# Mutational analysis of a minibinder against a cyclic nucleotide-binding domain-containing protein

The target is a cyclic nucleotide-binding domain-containing protein from Eubacteriales.

Target sequence: MENKQDRLEQYWKQLEDFGLERSDYPDARLRQYRRGEFLCRQGCPMEELLFVVEGRVKVCAVTPADKTLLFCYNGPGTLVGEVELMTGEAVTTSLQADGTVRCVALPMKKYAASLRGNIRFMNRVAHMLAQIVARNAVNDTFNILAPLEARLRAYIAHSQRQGVFAGRLTETAEYLGVSYRHLLRTMNDLCARGILEKTRGSYRILQPLELDREQETGEWSVPRTKE

Starting minibinder sequence: GLFEKALKNAEKMIDEAGDSDPELVEDLRKAIKATENASSLDDFKKIEKSLEKIKKAVEDDPDLRMVFQAVWYYFYRIKREFKIALALQ

Predicted complex (target, then binder):
């Protein structure tokens, strides 16, 4: 038995900016997810509000053709279920653990009324949603130019081992929701720019693929789709 | 059949868990069969109640939770399609 109560108390400090007092939520739990486990799944009800405090999740959806489409990865500081808390509707995207993930979980049935009546919590959530709306308005203007490259850089950065990406390009294209030809063109552009180097059946990473945004934000965010 | 990939995945995971909790495995198989045969909102409500009991029973076992999640996903995708079909009548 791990020291779960001490861990929950330590993690709860990350939730203090939401105005949530630990004593008001005796049924709060620390949940642990293993690689491949879903925090929430498309089409299913969302029964808990989840605060991701450790680990990384994939944000994805299943298309009508029953193929999985990867949108992005999210780390600590991700709030899950806020839209469903407000709307009562089923989850529209899936979040799947990409390694060990830990969340502070609040049962929605028990706490929804108190959460929606908590002005500090609601202002914090409204701020997060407003940031997404504002970012999407700006990104819609500029995302026409390079939405695949950003998603591809993130995918390679999180899939590589020791600076080498050896993923199959056909599977990569399918997972990112683009044609193989478009993916290959983007890979070739990254190579021409000296960011990647094509090797036998793989690619070596020569320059950083992403800015270290997870550490720089330090803010709680909500899952978002890029398409 | 609808969501046949999700169904086959759920059946595969149930088969792989078969020896660890035979009573739970039987309950999950019944839930799948009932989902395939559901023809009314009341049928879905009954299945949903049984799945909620299973969810509580597997809460502390990560391996069984993953098996449950596969059945849970299949059920709610079928229920959603049934409700859409009803709304179109």
């Amino acid at each position: 038995m791990e020291n779960k109560q001490d861990r929950l108390e330590q993690y709860w400090k990350q939730l203090e900016d939401f105005g949530l007092e630990r004593s008001d939520y005796p049924d709060a739990r620390l949940r642990q997810y293993r690689r491949g486990e879903f925090l929430c799944r498309q089409g299913c009800p969302m029964e808990e509000l989840l605060f991701v405090v450790e680990g990384r999740v994939k944000v994805c959806a299943v298309t009508p053709a029953d193929k999985t489409l990867l949108f992005c990865y999210n780390g600590p500081g991700t709030l899950v279920g806020e839209v469903e808390l407000m709307t009562g509707e089923a989850v529209t995207t899936s979040l799947q653990a990409d390694g060990t993930v830990r969340c502070v979980a609040l049962p929605m049935k028990k706490y929804a009324a108190s959460l929606r009546g908590n002005i500090r919590f609601m202002n914090r959530v409204a701020h997060m949603l407003a940031q997404i709306v504002a970012r999407n308005a700006v990104n819609d203007t500029f995302n026409i130019l390079a939405p695949l490259e950003a998603r591809l850089r993130a995918y390679i950065a999180h899939s590589q081992r020791q600076g080498v990406f050896a993923g199959r390009l056909t599977e990569t294209a399918e997972y990112l929701g683009v044609s193989y030809r478009h993916l290959l063109r983007t890979m070739n552009d990254l190579c021409a720019r000296g960011i990647l180097e094509k090797t036998r059946g793989s690619y070596r990473i020569l320059q950083p693929l992403e800015l270290d945004r997870e550490q720089e934000t330090g803010e709680w965010s909500v899952p978002r789709t890029k398409e | 059949g609808l969501f046949e990939k999700a169904l086959k995945n759920a059946e595969k995971m149930i088969d792989e868990a078969g020896d660890s909790d035979p009573e739970l495995v039987e309950d999950l198989r019944k839930a799948i069969k009932a989902t395939e045969n559901a023809s009314s909102l009341d049928d879905f409500k009954k299945i949903e109640k049984s799945l909620e009991k299973i969810k509580k029973a597997v809460e502390d076992d990560p391996d069984l939770r993953m098996v449950f999640q596969a059945v849970w996903y299949y059920f709610y995708r079928i229920k959603r399609e049934f409700k859409i079909a009803l709304a179109l009548q």

All structures and effects described here are computed predictions of the binding interface, and none is measured.

## Helix 4 and the target loop around F38

The Y73F mutant is predicted to bind more weakly than the running best, which at this stage is the starting design. Y73, in the binder's helix 4, lies against the target's R41, and with phenylalanine in its place the binder cannot be positioned reliably. The two side chains differ only by a hydroxyl, so a polar ring tip may matter beside the arginine, although no hydrogen bond from that group is seen. The mutation is discarded.

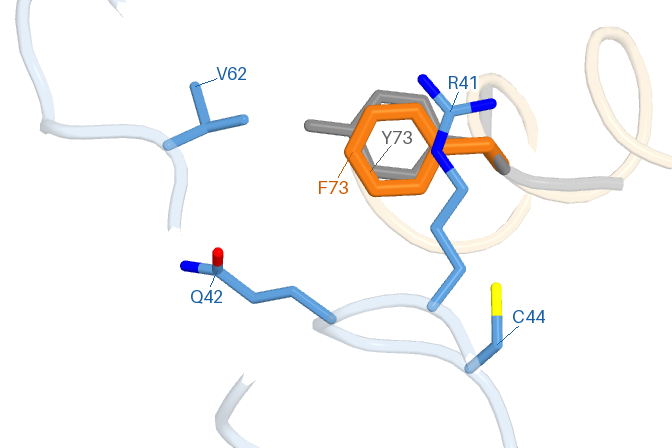
Y73F is laid onto the earlier design's pose near target R41, Q42, C44 and V62, with the old side chain in gray, the new one in orange and target residues in blue. These views use one predicted model apiece and draw its polar contacts as dashes; the text follows the consensus of the predictions, so the two can differ.

In the K5I/M66F/Q69M/A70R mutant, the binder's modelled hold on the target is weaker. Before the change, K5 in helix 1 rests on the target's D66 and hydrogen-bonds to its backbone. In helix 4, M66 covers target G36 and E37, Q69 lies on target F38 and hydrogen-bonds to its backbone, and A70 just reaches target R41. The mutant has no dependable pose. Removing hydrogen-bonding side chains and setting one arginine beside another are both plausible costs, but their effects cannot be separated, and the set is dropped.

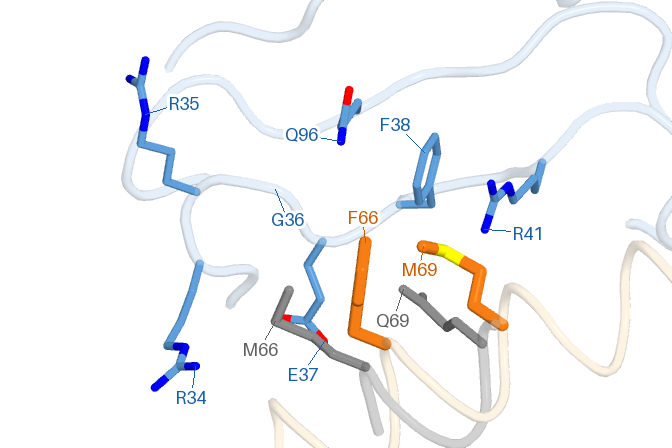
M66F and Q69M are laid onto the earlier design's pose near target R34, R35, G36, E37, F38, R41 and Q96.

With Q69L alone, predicted binding comes out weaker than for the running best, and the placement of the binder is again uncertain. Leucine is similar in size to glutamine and could in principle lie against the target's F38, but its side chain cannot hydrogen-bond to that residue's backbone. The position probably needs the polar amide as well as the bulk, and Q69 stays.

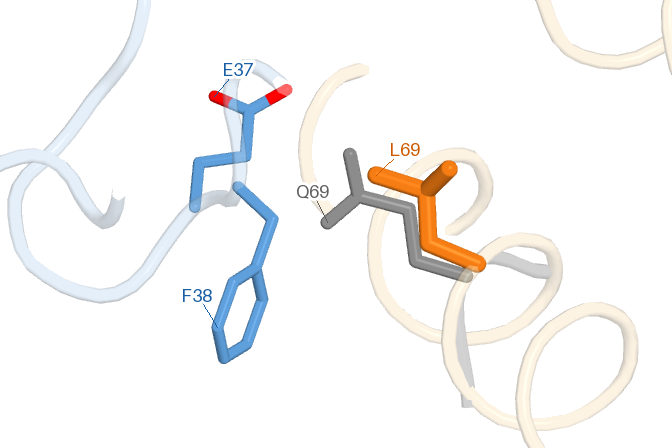
Q69L is laid onto the earlier design's pose beside target E37 and F38.

Set against the running best, W72E is predicted to bind more strongly. The tryptophan, also in helix 4, spans the target's C44 and P45, whereas the glutamate touches only C44 and forms no salt bridge. A smaller contact does not readily explain the gain. One possibility is that the large indole fits this part of the loop awkwardly and a flexible, polar side chain is easier to accommodate. The mutant becomes the running best.

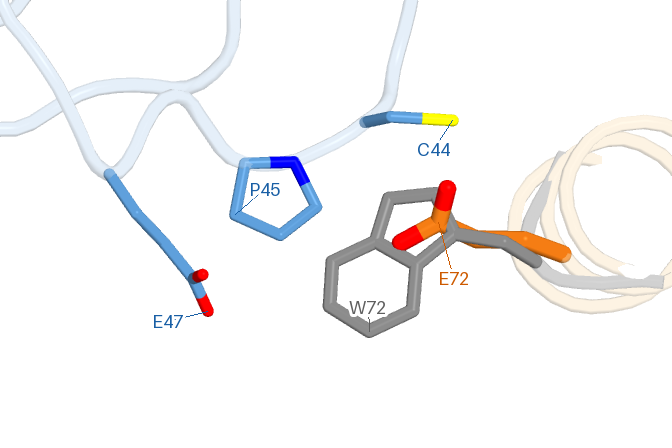
W72E is shown with target C44, P45 and E47.

## Helix 1 and the middle of helix 4

In the A6S mutant, the computed hold on the target is stronger. Neither alanine nor serine at this helix 1 position makes a persistent contact with the target, and the differences all appear elsewhere. The binder's M66 gains contact with target R34, its K5 loses touch with target D66, and its E52 sits near the like-charged target E47. These mixed changes suggest a small shift in how the binder sits, without clearly accounting for the result. A6S is carried forward with W72E.

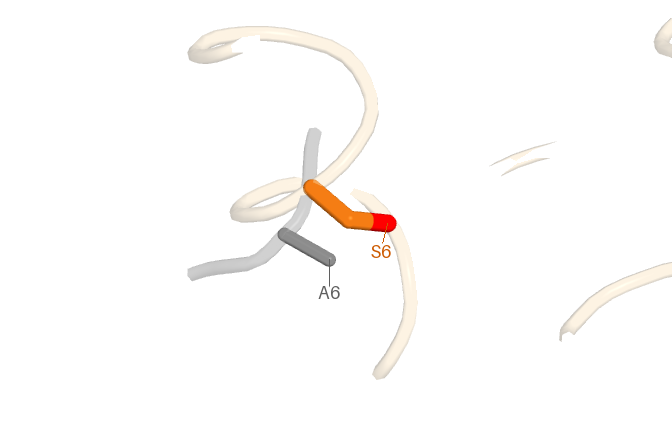
A6S is shown with no target residue close enough to be drawn.

With Y73H, binding is expected to be weaker than for the running best. Histidine still lies against the target's R41, but the binder's M66 loses its contact with target R34, and the binder's E52 no longer sits close to target E47. Histidine is aromatic and polar, yet shorter than tyrosine. Taken with Y73F, this suggests that the site favors a long ring with a polar tip, so Y73 is retained.

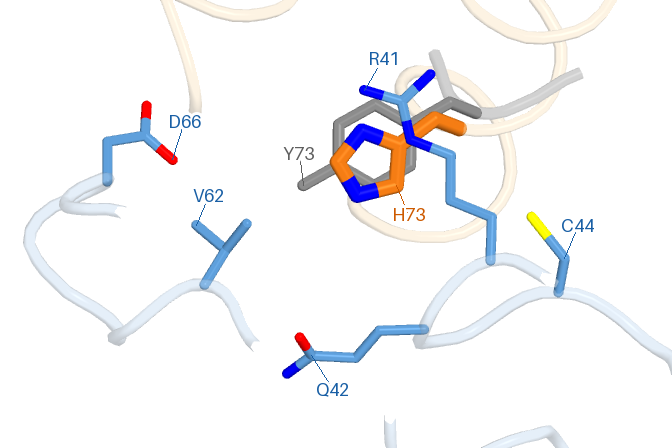
Y73H is shown among target R41, Q42, C44, V62 and D66.

Q69L, now made in the W72E/A6S background, is predicted to be far weaker than the running best. As before, the glutamine's contact with the target's F38 and its hydrogen bond to that backbone give way to a complex with no reliable pose. A loss in both backgrounds supports the inference that this bond helps fix helix 4 in place. Backbone polar groups are costly to cover without a partner, and a leucine side chain offers none. The glutamine is kept.

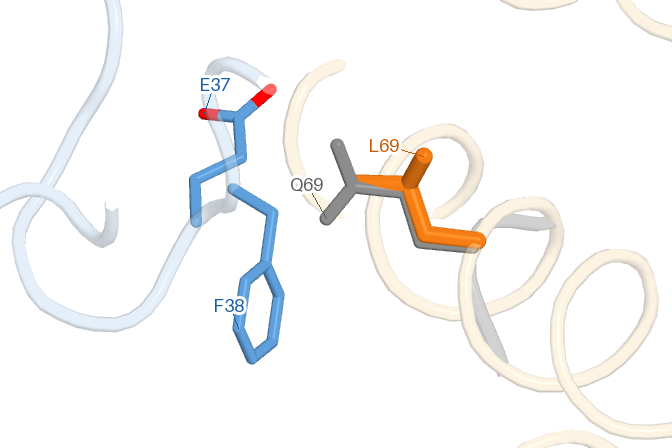
Q69L in the W72E/A6S background is laid onto the earlier design's pose next to target E37 and F38.

In the A70D mutant, the binder's predicted grip is stronger. Alanine only grazes the target's R41, while aspartate forms a salt bridge with it. The like-charge approach of binder E52 to target E47 also disappears. The new ion pair is the most direct explanation, since a short acidic side chain one helical turn from Y73 can engage the same arginine that the tyrosine lies against. A70D joins the running best.

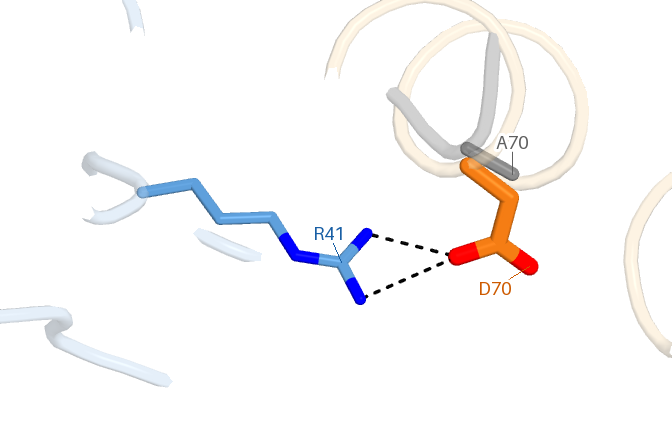
A70D is shown with target R41.

## Helix 3 and the far end of helix 4

With E59D, modelled binding comes out about equal to the running best. E59, in helix 3, forms salt bridges with R29 and R31 in a strand of the target, and aspartate preserves both. Long, flexible arginines can presumably adjust to a partner that is one methylene shorter, so charge appears to matter more than reach here. The running best keeps E59.

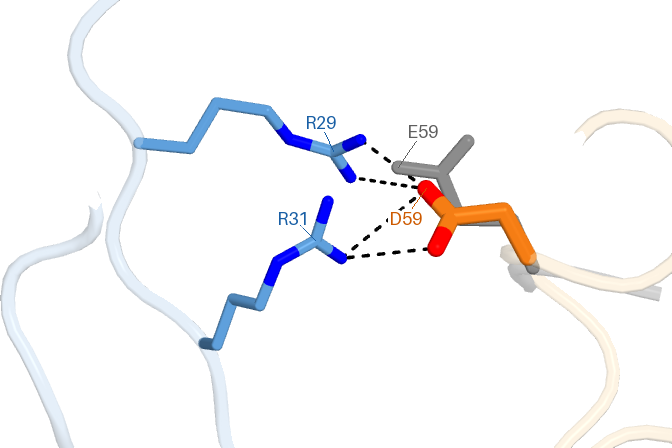
E59D is shown with target R29 and R31.

Compared with the running best, E59D/Q69E/E72L/R77A is predicted to bind far more weakly. In the running best, E59 pairs with target R29 and R31, Q69 engages target F38 and makes a backbone hydrogen bond with target R41, E72 touches target C44, and R77 forms a salt bridge with target D66.

The mutant adopts a different pose, in which D59 has no lasting partner. Its E69 lies against target V178 and hydrogen-bonds to target H182 and the backbone of S179, its L72 meets target T63 and L69, and its A77 only brushes target F71. These new contacts apparently do not make up for the old ones. E59D is tolerated alone, which points toward the helix 4 mutations or the combination, but no single cause can be assigned. None of them is kept.

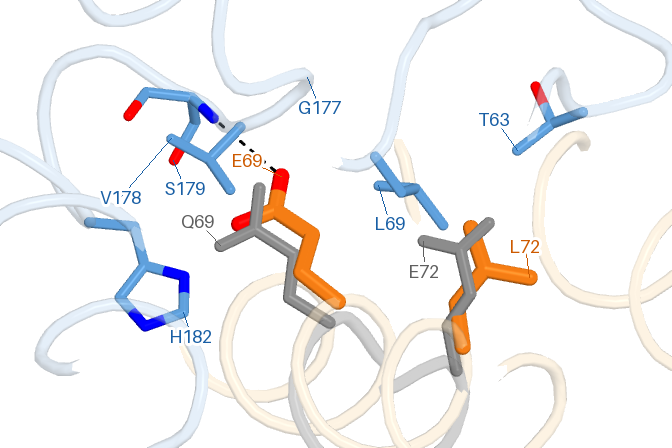
Q69E and E72L are shown with the old binder laid onto the new pose, near target T63, L69, G177, V178, S179 and H182.

In the Y73V mutant, the computed hold on the target is far weaker. Valine still touches the target's R41, but the binder's M66 loses target R34 and G36, and its Q69 loses the backbone hydrogen bond with R41. Renewed contact between binder K5 and target D66 does not compensate. Valine is short, lacks a ring and is a poor helix former, so it may disturb the seating of helix 4 well beyond its own position. Tyrosine, which outperforms phenylalanine, histidine and valine in these predictions, remains.

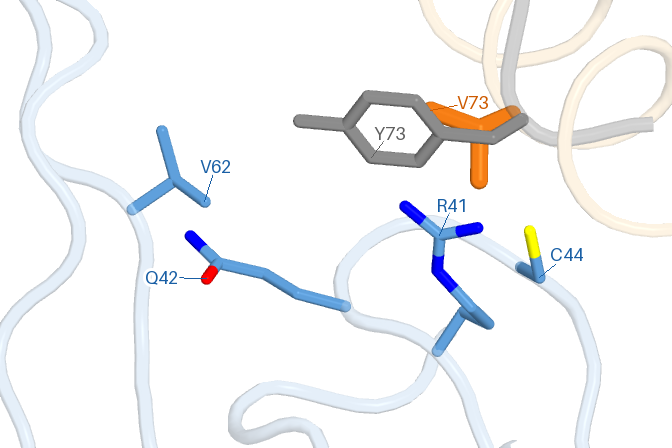
Y73V is shown among target R41, Q42, C44 and V62.

With Y76S, predicted binding is far weaker than for the running best. Y76, a turn further along helix 4, lies across the target's C44 and P45. Serine makes only glancing contact with target Q42, G43 and C44 and no longer reaches P45. Aromatic rings stack well on proline, and the loss of this broad surface is the likely cause. A hydroxyl alone does not substitute for it, and the mutation is set aside.

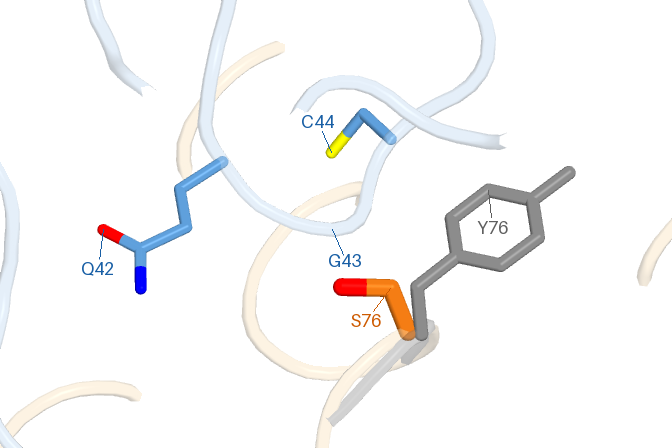
Y76S is shown with the old binder laid onto the new pose, beside target Q42, G43 and C44.

## The binder's periphery and the patch around target R34

Relative to the running best, L2K/S39K/V67A/I78V is predicted to bind more strongly. L2, in a loop at the binder's N-terminus, rests on the target's V62 and D66, and lysine gives up those contacts. Position 39, in another loop, and positions 67 and 78, in helix 4, have no stable contact with the target before or after. The contacts therefore do not explain the gain, which may arise from the binder's internal packing or surface charge. No single mutation can be credited, and all four pass into the running best.

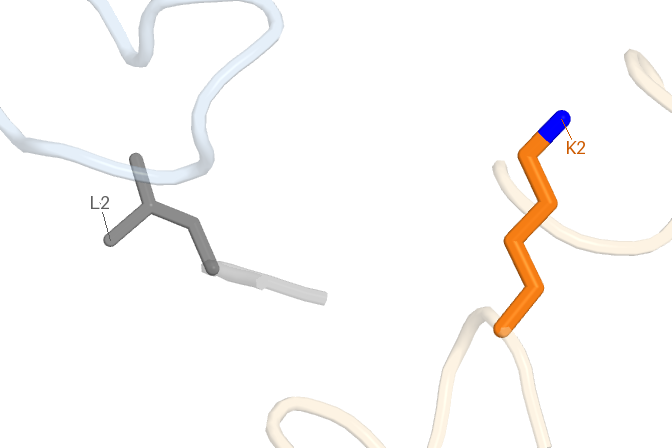
L2K is shown with the old binder laid onto the new pose and no target residue near enough to be drawn.

In the N9D mutant, the modelled hold on the target is essentially unchanged. Neither side chain at this helix 1 position maintains a contact with the target, so the added negative charge presumably has nothing there to attract or repel. The mutation is not adopted.

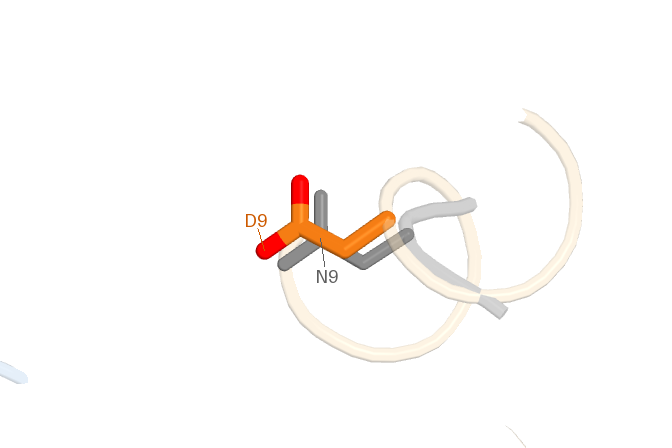
N9D is shown without target residues, none being close enough to draw.

With K56A, expected binding comes out level with the running best. K56 lies in helix 3 beside K55, which pairs with the target's E47, but it has no persistent partner on the target, and neither does alanine. Its charge and length appear dispensable for the interface. The running best stays as it is.

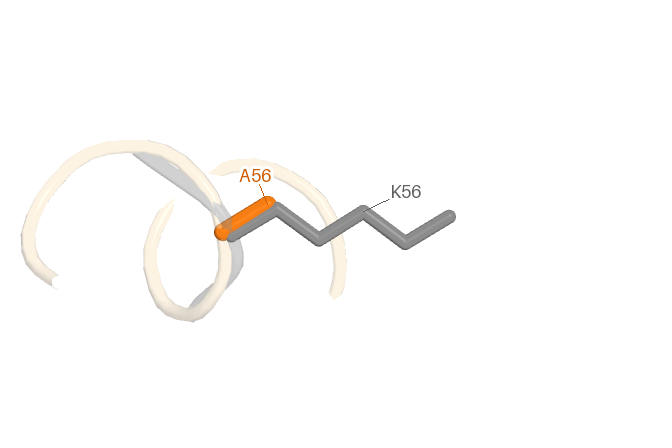
K56A is shown with no target residue within drawing range.

Against the running best, M66D is predicted to be weaker. The binder's methionine, in helix 4, spreads over the target's R34, G36 and E37. Aspartate gains a salt bridge with R34, but it gives up that packing and brings a negative charge close to E37. The contrast with A70D is instructive: there an acid replaces a marginal contact, whereas here it replaces a broad one on a patch of mixed charge. Lost packing and repulsion probably outweigh the new ion pair, and M66 is retained.

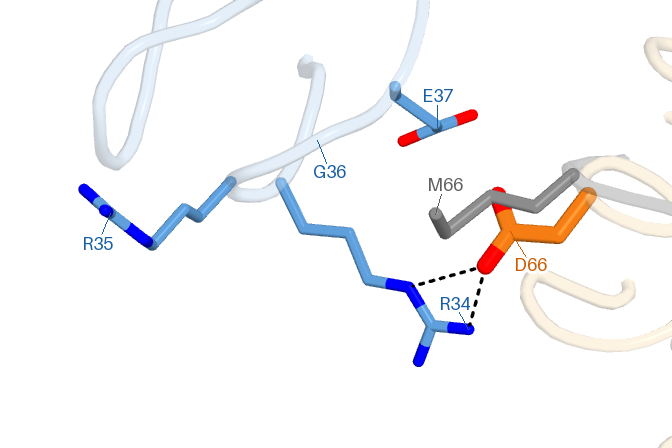
M66D is shown with target R34, R35, G36 and E37.

In the S50D mutant, the binder's predicted grip is about the same. Position 50, in helix 3, makes no regular contact with the target as either serine or aspartate, which is consistent with the neutral result. The mutation is not carried forward.

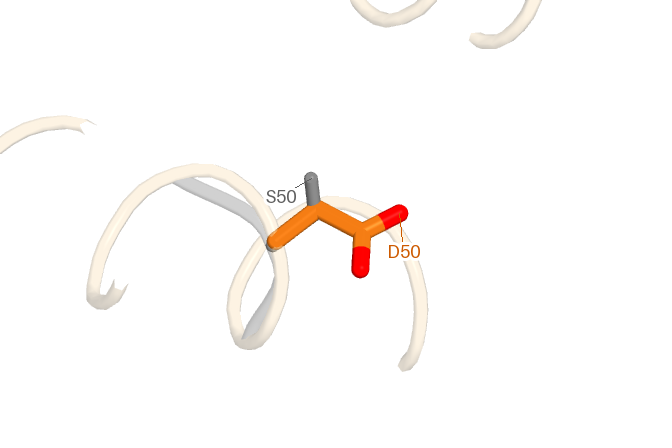
S50D is shown with no target residue sufficiently close to be drawn.

## The complex and what the target favors

The best design overall carries L2K/A6S/S39K/V67A/A70D/W72E/I78V. It is predicted to bind far more strongly than the starting design, and its modelled interface is confident.

Final sequence: GKFEKSLKNAEKMIDEAGDSDPELVEDLRKAIKATENAKSLDDFKKIEKSLEKIKKAVEDDPDLRMAFQDVEYYFYRVKREFKIALALQ

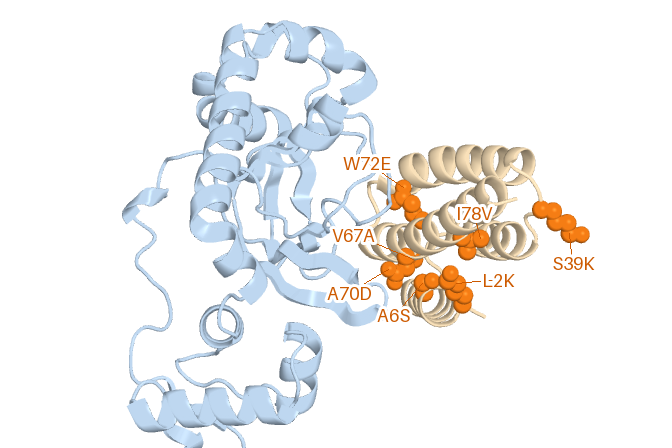
The whole final complex is shown with the target in pale blue, the binder in pale orange and the side chains that differ from the start as orange spheres.

The predictions favor a binder that lays helix 4 along the target loop from R34 to P45. At its centre they favor glutamine at binder position 69, hydrogen-bonded to the backbone of target F38, and tyrosines at 73 and 76, against target R41 and against C44 and P45 respectively. Methionine at 66 suits the mixed surface of target R34, G36 and E37, and glutamate at 72 is preferred to tryptophan beside target C44.

Complementary charges surround this core. Aspartate at binder position 70 pairs with target R41, and either acid at 59 serves the target's strand arginines, with R31 the partner in the final model. That model also pairs binder K55 with target E47, D63 with R34, R65 with E37, and R77 with D66. Binder P62 rests on target R34, and binder R65 and K5 hydrogen-bond to the backbones of target Q32 and D66 respectively, although none of these further contacts is tested by a single mutation.

The predictions argue against leucine at binder position 69, against trimming either tyrosine, and against aspartate at 66, where a salt bridge comes at the price of packing and a like charge beside target E37. Positions 9, 50 and 56 tolerate the substitutions tried, while the gains from A6S and L2K/S39K/V67A/I78V suggest that some changes making no direct contact can still improve predicted binding.